Client: The target is an Hpt domain-containing protein from Roseobacteraceae: MSDDASQISFLDPHVTDRYRHLAGFLSIEAAALHELLVACECYEAGQAVVRLIERVTCDIRDLPAMRADLDLVLRNLAEVGAGALDRAWTNGSAPADLDAAVRFYGARLGDLSARL

The starting nanobody, numbered sequentially, is: QVQLVESGGGLVQAGDSLRLSCAASGRTSSLAGMAWFRQAPGKEREFVAAIGGFLGFTYYADSVRGRFTISKDNAKNTVNLRMNSLKSEDTAIYYCAASTNPEYLFRKHNWDYDYWGQGTQVTVSS

Predicted starting complex, target first:
């Protein structure tokens, strides 16, 4: 009864610190991350990014929902990095550093979302 | 507010190349991406190419892929369309368009774009 998971989680200074860094990262990178996911036809993951930035902007502290959205984004980034993207570029050209961008967002989001 | 001004249109012969430019001014830091559309007489406005504002992904209509190249010049805040191997069916008014919402970027419908230029005429003769 006294161990409400969401309230206790945000009393933990490590969880609060990681949430703050995640919010800062999303405030800077969400638009680029959304562009990447839309370009890769990962539309559901793109909507997850929109929900994530909306929650941090409005300080909506629903950690289970945020974890689900982060997992969806991370799974899609892993699939793009595994070569699924080659088909998606028949109509245009990827940026020169597509693989680097996928690795950057996958690594940074994975680190920021760990133990959240 | 964002204003878009196209330039570089003109009369050329089939097989020629032409380079269009779109200068963006105003509050351009909020743009998610830019696109070119074209409208031939008696036809609906159709998508030509788009470029993302953050990572620079590009997309092309099937009819121009391999012949046209969209690019950005961030120093001049312009988007260019290099058109090679022009054909008579490329004759149209070419419009620059911009969107503030990444979700609509690379969508092919004119109602997905927030800002439009006045257009520049391209005429390709035999």
């Amino acid at each position: 009864m006294s161990d409400d998971a969401s309230q206790i989680s945000f009393l933990d200074p490590h969880v609060t610190d990681r949430y703050r860094h995640l919010a800062g990262f999303l405030s800077i990178e969400a638009a680029a991350l959304h562009e990447l996911l839309v370009a890769c036809e990962c539309y559901e993951a793109g909507q997850a990014v929109v929900r994530l930035i909306e929650r941090v902007t409005c300080d909506i502290r629903d950690l289970p929902a945020m974890r689900a959205d982060l997992d969806l984004v991370l799974r899609n980034l892993a699939e793009v990095g595994a070569g699924a993207l080659d088909r998606a570029w028949t109509n245009g050209s990827a940026p020169a550093d597509l693989d680097a961008a996928v690795r950057f967002y996958g690594a940074r989001l994975g680190d920021l979302s760990a133990r959240l | 507010q964002v204003q878009l001004v196209e330039s570089g249109g003109g009369l050329v012969q089939a097989g020629d190349s032409l380079r269009l430019s779109c200068a963006a001014s105003g509050r351009t830091s909020s743009l998610a991406g830019m696109a070119w559309f074209r409208q031939a007489p008696g036809k609906e406005r159709e998508f030509v190419a788009a470029i993302g504002g953050f990572l620079g992904f590009t997309y092309y209509a099937d009819s121009v892929r391999g012949r046209f190249t969209i690019s950005k010049d961030n120093a001049k805040n312009t988007v260019n369309l290099r058109m090679n191997s022009l054909k008579s069916e490329d004759t149209a008014i070419y419009y620059c368009a911009a969107s503030t919402n990444p979700e609509y970027l690379f969508r092919k419908h004119n109602w997905d774009y927030d800002y439009w230029g006045q257009g520049t005429q391209v005429t390709v003769s035999s």

Consultant: All structures and outcomes here are computed predictions, untested by experiment.

Client: The first round is L55P. In the binder's CDR2, Leu55 rests against target Ala32, Glu35 and Leu36, and its backbone hydrogen-bonds to Glu35. Which way, if any, does predicted binding move?

Consultant: Sharply downward, with no reliable placement on the target. Proline lacks a backbone NH and restricts the loop, so it probably disrupts the bond to Glu35.

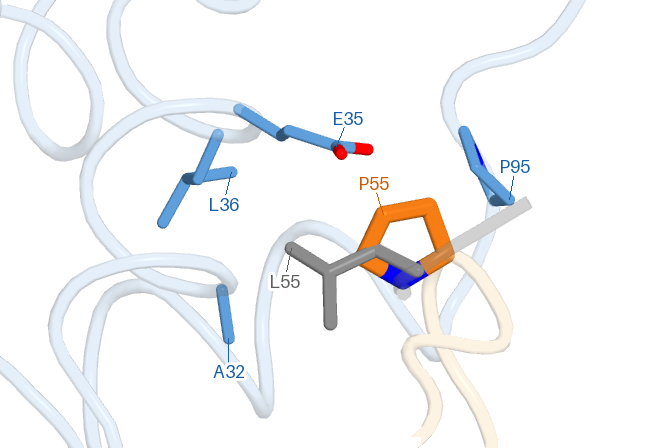
L55P beside target Ala32, Glu35 and Leu36, with the old side chain gray, the new one orange and target residues blue. Only one of the repeated predictions is pictured each time, with dashes for its possible hydrogen bonds; only those that persist from model to model count as bonds in the text.

Client: CDR2's Thr58 hydrogen-bonds to target Ser93 through backbone and side chain. Does T58S improve predicted binding over the incumbent?

Consultant: No, it is on a par. Serine retains a hydroxyl and most of that bonding, suggesting the methyl group matters little. Thr58 stays.

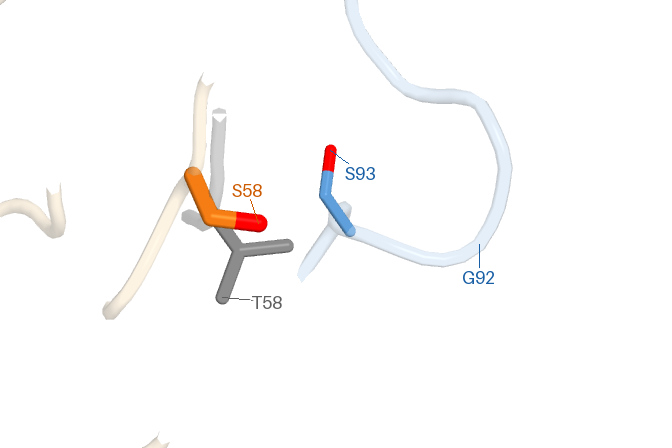
T58S with target Gly92 and Ser93.

Client: In CDR3, Phe106 only grazes target Val38. Does F106K make the modelled binder stickier?

Consultant: Yes, much stickier, and it becomes the incumbent. Lys106 lies along Val38 and forms a salt bridge with target Glu41, while binder Pro102 and Glu103 gain contacts nearby. Lysine probably suits a spot that offers both a nonpolar surface and a negative charge.

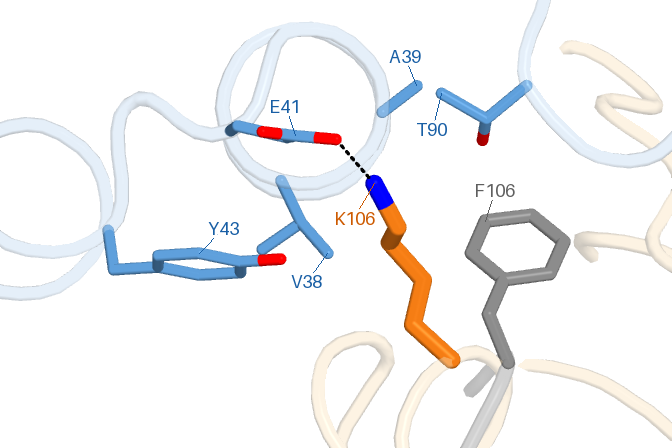
F106K with target Val38, Glu41 and Tyr43.

Client: Next come F54L, L55Y and K106N together. CDR2's Phe54 covers target Ala31 and Ala32, with a backbone bond to Glu35; Leu55 and Lys106 sit as described. Is the predicted association less stable?

Consultant: Yes, far less, and no dependable complex emerges. Asparagine cannot form the salt bridge, but this round cannot apportion blame among the substitutions.

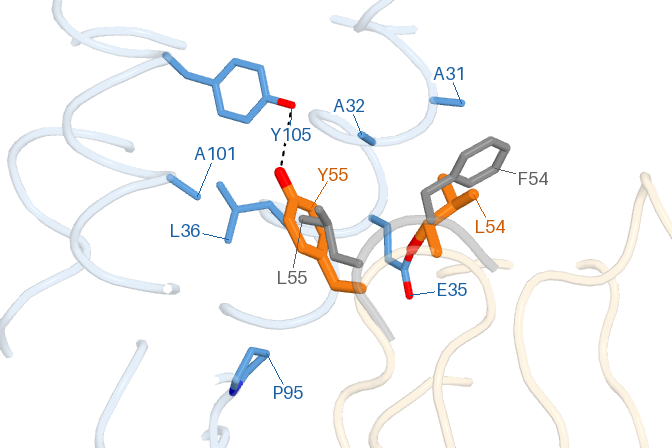
F54L and L55Y near target Ala31, Ala32, Glu35 and Leu36.

Client: Consider A32H, F57R and E103M. The binder's Ala32, in CDR1, brushes target Glu35. CDR2's Phe57 bonds to Glu35 by its backbone and nestles among Leu36, Ala39, Ala94, Pro95 and Leu98. CDR3's Glu103 touches Val38 and Tyr43. Is this bad news for predicted binding?

Consultant: Yes, very bad, leaving the binder's position uncertain. Arginine's charge may suit that nonpolar patch poorly, though no substitution is isolated.

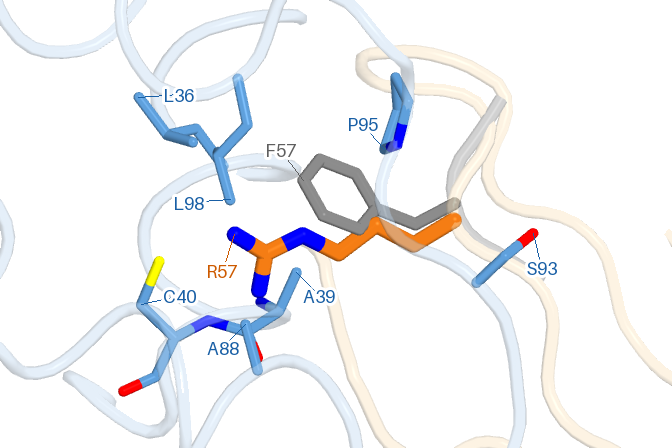
F57R, overlaid on the earlier pose, near target Leu36, Ala39, Pro95 and Leu98.

Client: CDR3's Leu105 now makes no lasting contact. Does L105W undermine what the incumbent is predicted to do well?

Consultant: Yes, severely. Trp105 reaches target Glu35, Val38 and Ala39, but binder Pro102 loses Glu35 and Val38, and Glu103 loses Val38. The large ring may displace its neighbors in this version of the binder.

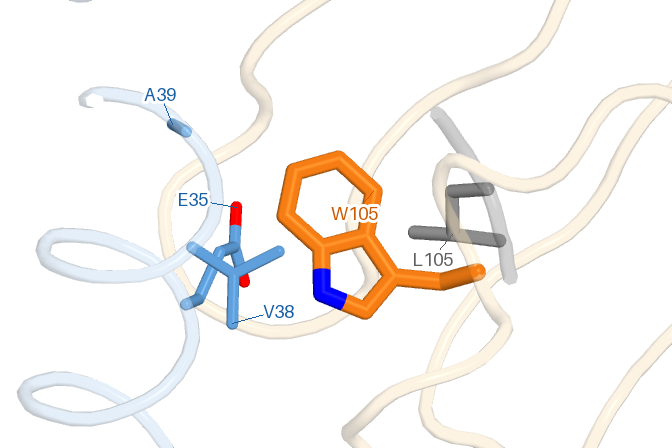
L105W with target Glu35, Val38 and Ala39.

Client: What about F54Y, F57V and P102E? Both phenylalanines sit as before, and CDR3's Pro102 touches target His34, Glu35 and Val38. In what direction does computed binding go?

Consultant: Steeply downward, with no trustworthy docking arrangement. Valine may underfill its patch, or glutamate may be repelled by target Glu35, but the effects cannot be separated.

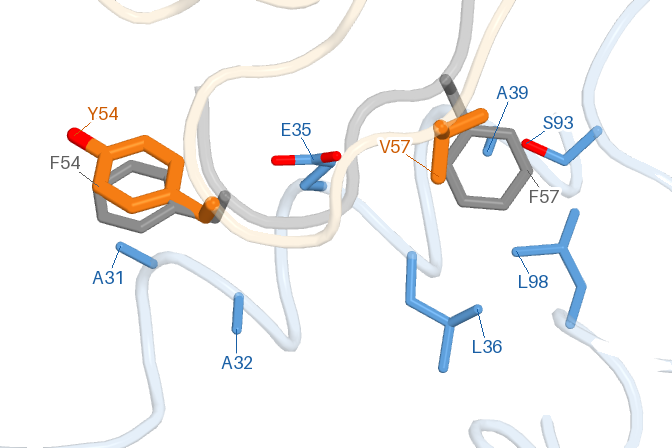
F54Y and F57V near target Ala31, Ala32, Leu36 and Leu98.

Client: CDR3's Tyr104 has no consistent contact with the target. Does Y104D improve on the incumbent's predicted binding?

Consultant: Yes, it improves, and the substitution is carried forward. Asp104 also stays clear of the target, so contacts do not explain the gain.

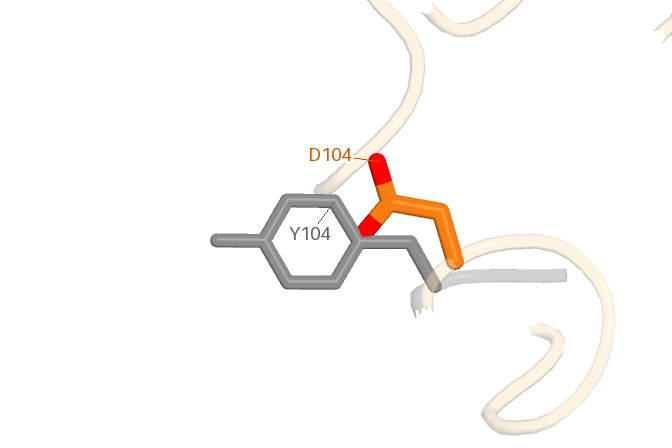
Y104D, with no target residue close enough to draw.

Client: Phe57 currently touches target Glu35, Leu36, Ala39, Pro95 and Leu98. Is F57L expected to make the binder stickier?

Consultant: No, about equally sticky, so the incumbent stands. Leu57 keeps the backbone bond to Glu35 and meets Glu35, Ser93 and Leu98. Binder Lys106 gains a hydrogen bond to Ala39's backbone, while Thr58 loses one to Ser93. An aromatic ring seems unnecessary here.

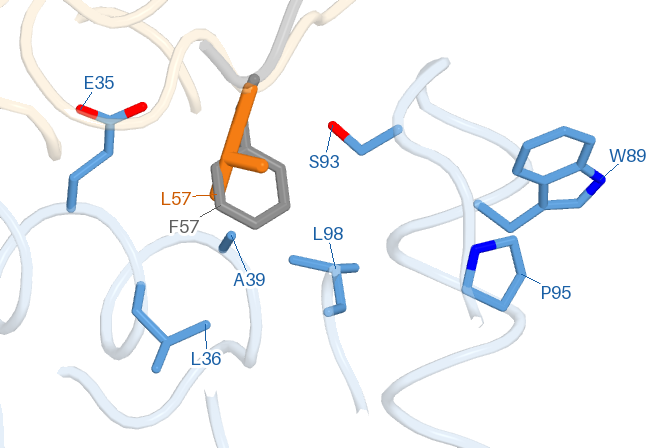
F57L with target Glu35, Leu36, Ser93 and Leu98.

Client: Now G53M, F57L and L105W are combined. CDR2's Gly53 makes a backbone hydrogen bond to target Glu35, Phe57 occupies its nonpolar patch, and Leu105 has no regular partner. Does the modelled association become less stable?

Consultant: No, more stable, and all three substitutions enter the incumbent. Met53 and Leu57 preserve the backbone bonds to Glu35, and Leu57 touches Leu36 and Leu98. Trp105 lies against Glu35, Val38 and Ala39 and hydrogen-bonds to Glu35's backbone. Binder Leu55 also reaches the target's Tyr105.

No single substitution can take the credit. Pro102 again loses Glu35 and Val38, so that loss alone cannot explain tryptophan's earlier setback. Its effect apparently depends on the surrounding binder residues.

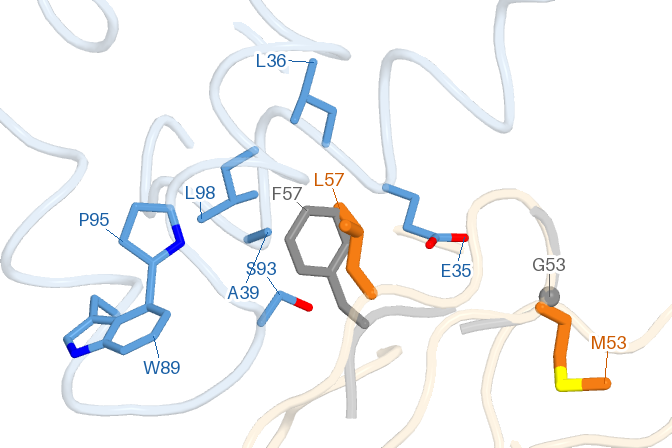
G53M and F57L with target Glu35, Leu36 and Leu98.

Client: Pro102 now sits against target Ala31 and His34. Is P102M bad news for predicted binding?

Consultant: Yes, it is bad news. Met102 keeps both contacts and adds a backbone bond to His34, but binder Thr58 loses a bond to Ser93, and Arg65 loses contact with Asn91. Proline's rigidity may be worth more than the added bond.

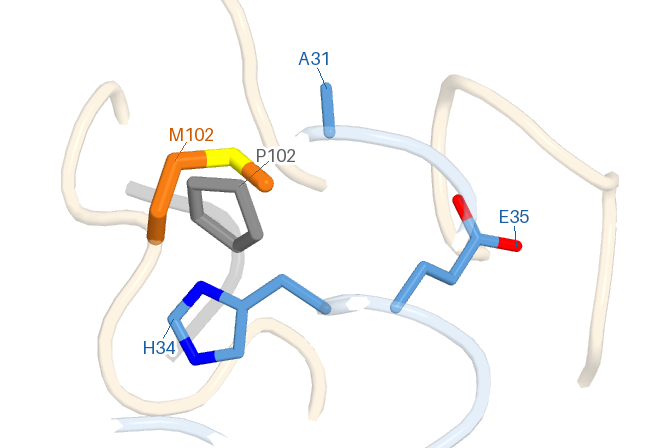
P102M with target Ala31, His34 and Glu35.

Client: Gly52, in CDR2, lightly touches target Glu35. Does G52S undermine the incumbent's modelled grip?

Consultant: Yes, badly. Ser52 hydrogen-bonds to Glu35, but the backbones of binder Gly56 and Leu57 stop doing so, and Leu55's side-chain contact with it disappears. Even a small side chain seems to crowd the loop that cradles this glutamate.

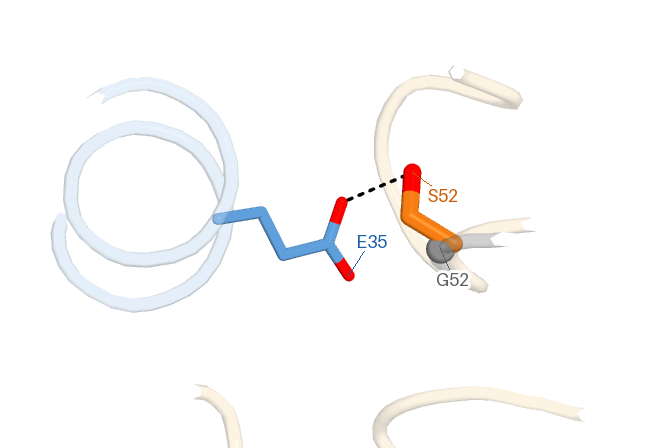
G52S with target Glu35.

Client: Take P102E alone, replacing the proline beside target Ala31 and His34. Where does predicted binding head?

Consultant: Far downward, with no credible bound arrangement. Like methionine, glutamate gives up the rigid ring, and its charge near target Glu35 may compound the cost.

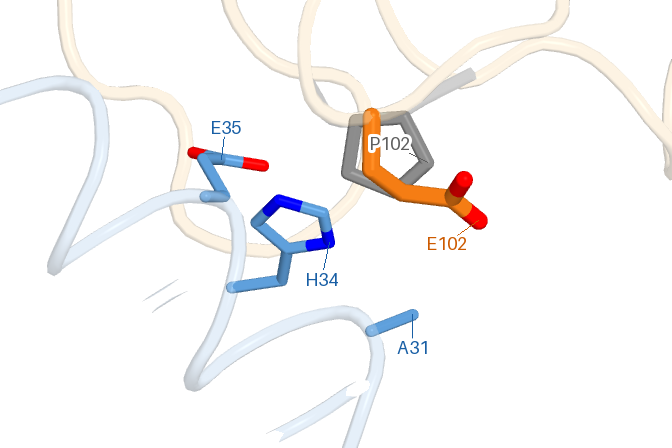
P102E, overlaid on the earlier pose, with target Ala31, His34 and Glu35.

Client: W105L removes the ring lying across target Glu35, Val38 and Ala39. Is predicted binding better than the incumbent's?

Consultant: No, it declines. Leu105 makes no sustained contact. Binder Pro102 and Glu103 return to Val38, but Met53 loses its bond to Glu35 and Leu55 leaves target Tyr105. This isolates tryptophan as helpful in the present background, probably through its broad surface and hydrogen-bonding NH.

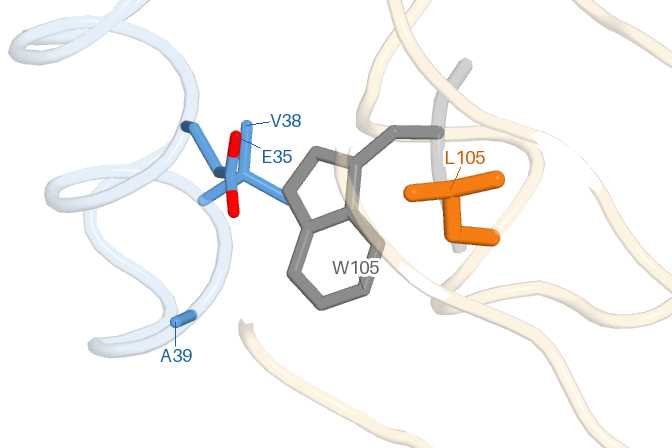
W105L with target Glu35, Val38 and Ala39.

Client: Phe54 still covers target Ala31 and Ala32. Does F54L alone make the computed complex stickier?

Consultant: No, far less sticky, and its geometry becomes uncertain. Leucine is also hydrophobic, so phenylalanine's flat ring probably matters against these small helix residues.

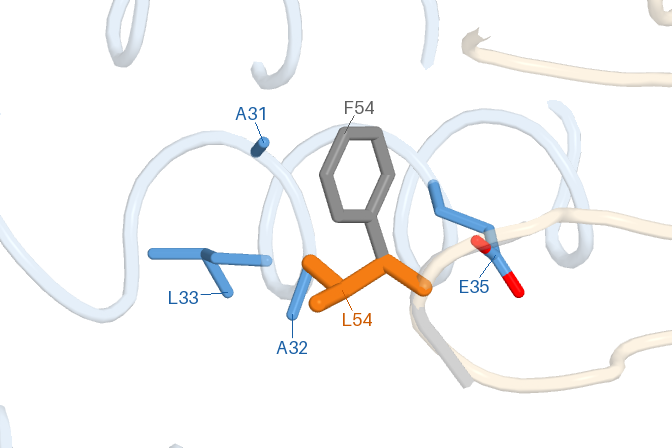
F54L, overlaid on the earlier pose, with target Ala31, Ala32 and Glu35.

Client: CDR3's Arg107 has no persistent partner on the target. Does R107T destabilize the predicted association?

Consultant: No, stability is about the same. Thr107 finds no partner either, consistent with a position outside the interface. Arg107 stays.

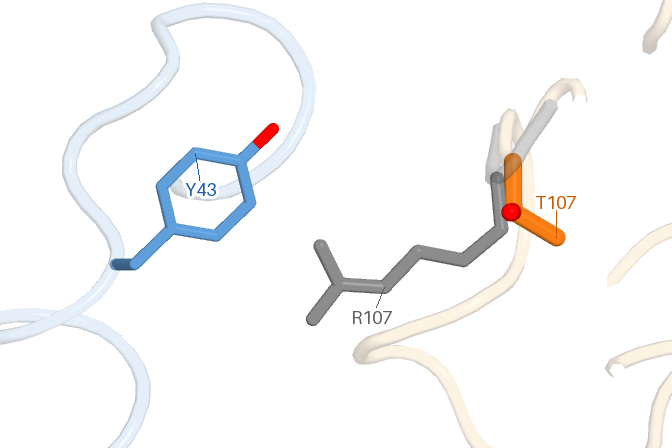
R107T near target Tyr43.

Client: The binder's Ala32 just skims target Glu35. Is A32Y bad news for expected binding?

Consultant: Yes, binding is predicted to weaken. Tyr32 does not engage the target, and binder Pro102 loses target Ala31. The bulk may nudge CDR3, though the contacts say little.

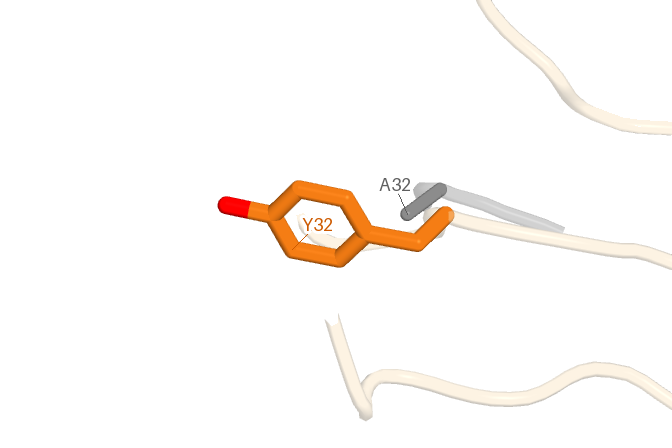
A32Y, with no target residue close enough to draw.

Client: Consider M53L, P102L and E103G. Met53's backbone bonds to target Glu35, Pro102 meets Ala31 and His34, and Glu103 hydrogen-bonds to His34 and Gln47. Do these undermine the incumbent's predicted binding?

Consultant: Yes, greatly. Leu102 keeps its neighbors and adds a backbone bond to His34, but Leu53 and Gly103 lose their hydrogen bonds, and binder Leu55 loses target Tyr105. Those losses plausibly contribute, though their shares are unknown.

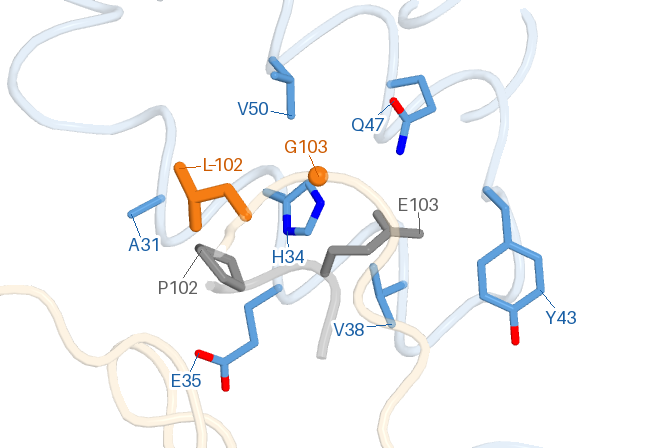
P102L and E103G with target Ala31, His34 and Gln47.

Client: Which design is best overall?

Consultant: The one carrying G53M, F57L, Y104D, L105W and K106's salt bridge from F106K. It has a confidently modelled interface and is predicted to bind far better than the start: QVQLVESGGGLVQAGDSLRLSCAASGRTSSLAGMAWFRQAPGKEREFVAAIGMFLGLTYYADSVRGRFTISKDNAKNTVNLRMNSLKSEDTAIYYCAASTNPEDWKRKHNWDYDYWGQGTQVTVSS

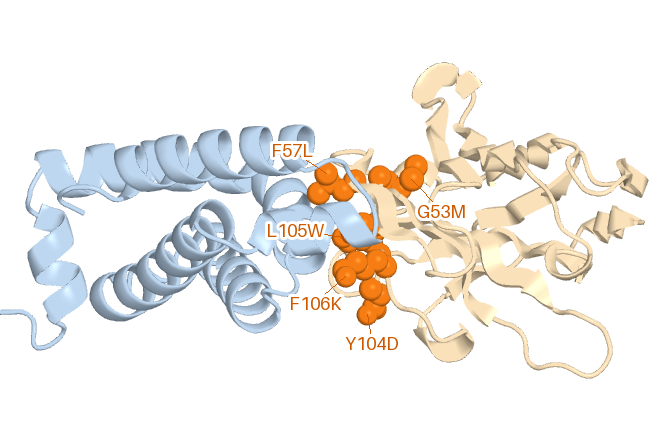
The final complex, with the target pale blue, the binder pale orange and side chains that differ from the start as orange spheres.

Client: What does this target want from a binder?

Consultant: The predictions favor a CDR2 whose backbone, from positions 53 to 57, cradles target Glu35, with Gly52 leaving room. They favor phenylalanine at 54 over target Ala31 and Ala32, leucine at 55 against Leu36, and leucine or phenylalanine at 57 toward Leu98. Threonine or serine at 58 bonds to target Ser93, while framework Tyr60 and Arg65 hold the stretch from Thr90 to Gly92.

In CDR3, they favor proline at 102 and lysine at 106 to pair with target Glu41. Glu103 supplies hydrogen bonds to His34 and Gln47, though it is never varied alone. Aspartate at 104 helps for reasons the contacts leave open, and tryptophan at 105 helps only in the later background.

They argue against proline at binder position 55, leucine at 54, serine at 52, tyrosine at 32, and methionine or glutamate at 102. A new hydrogen bond is no assurance of better predicted binding, especially when it displaces the backbone bonds around Glu35.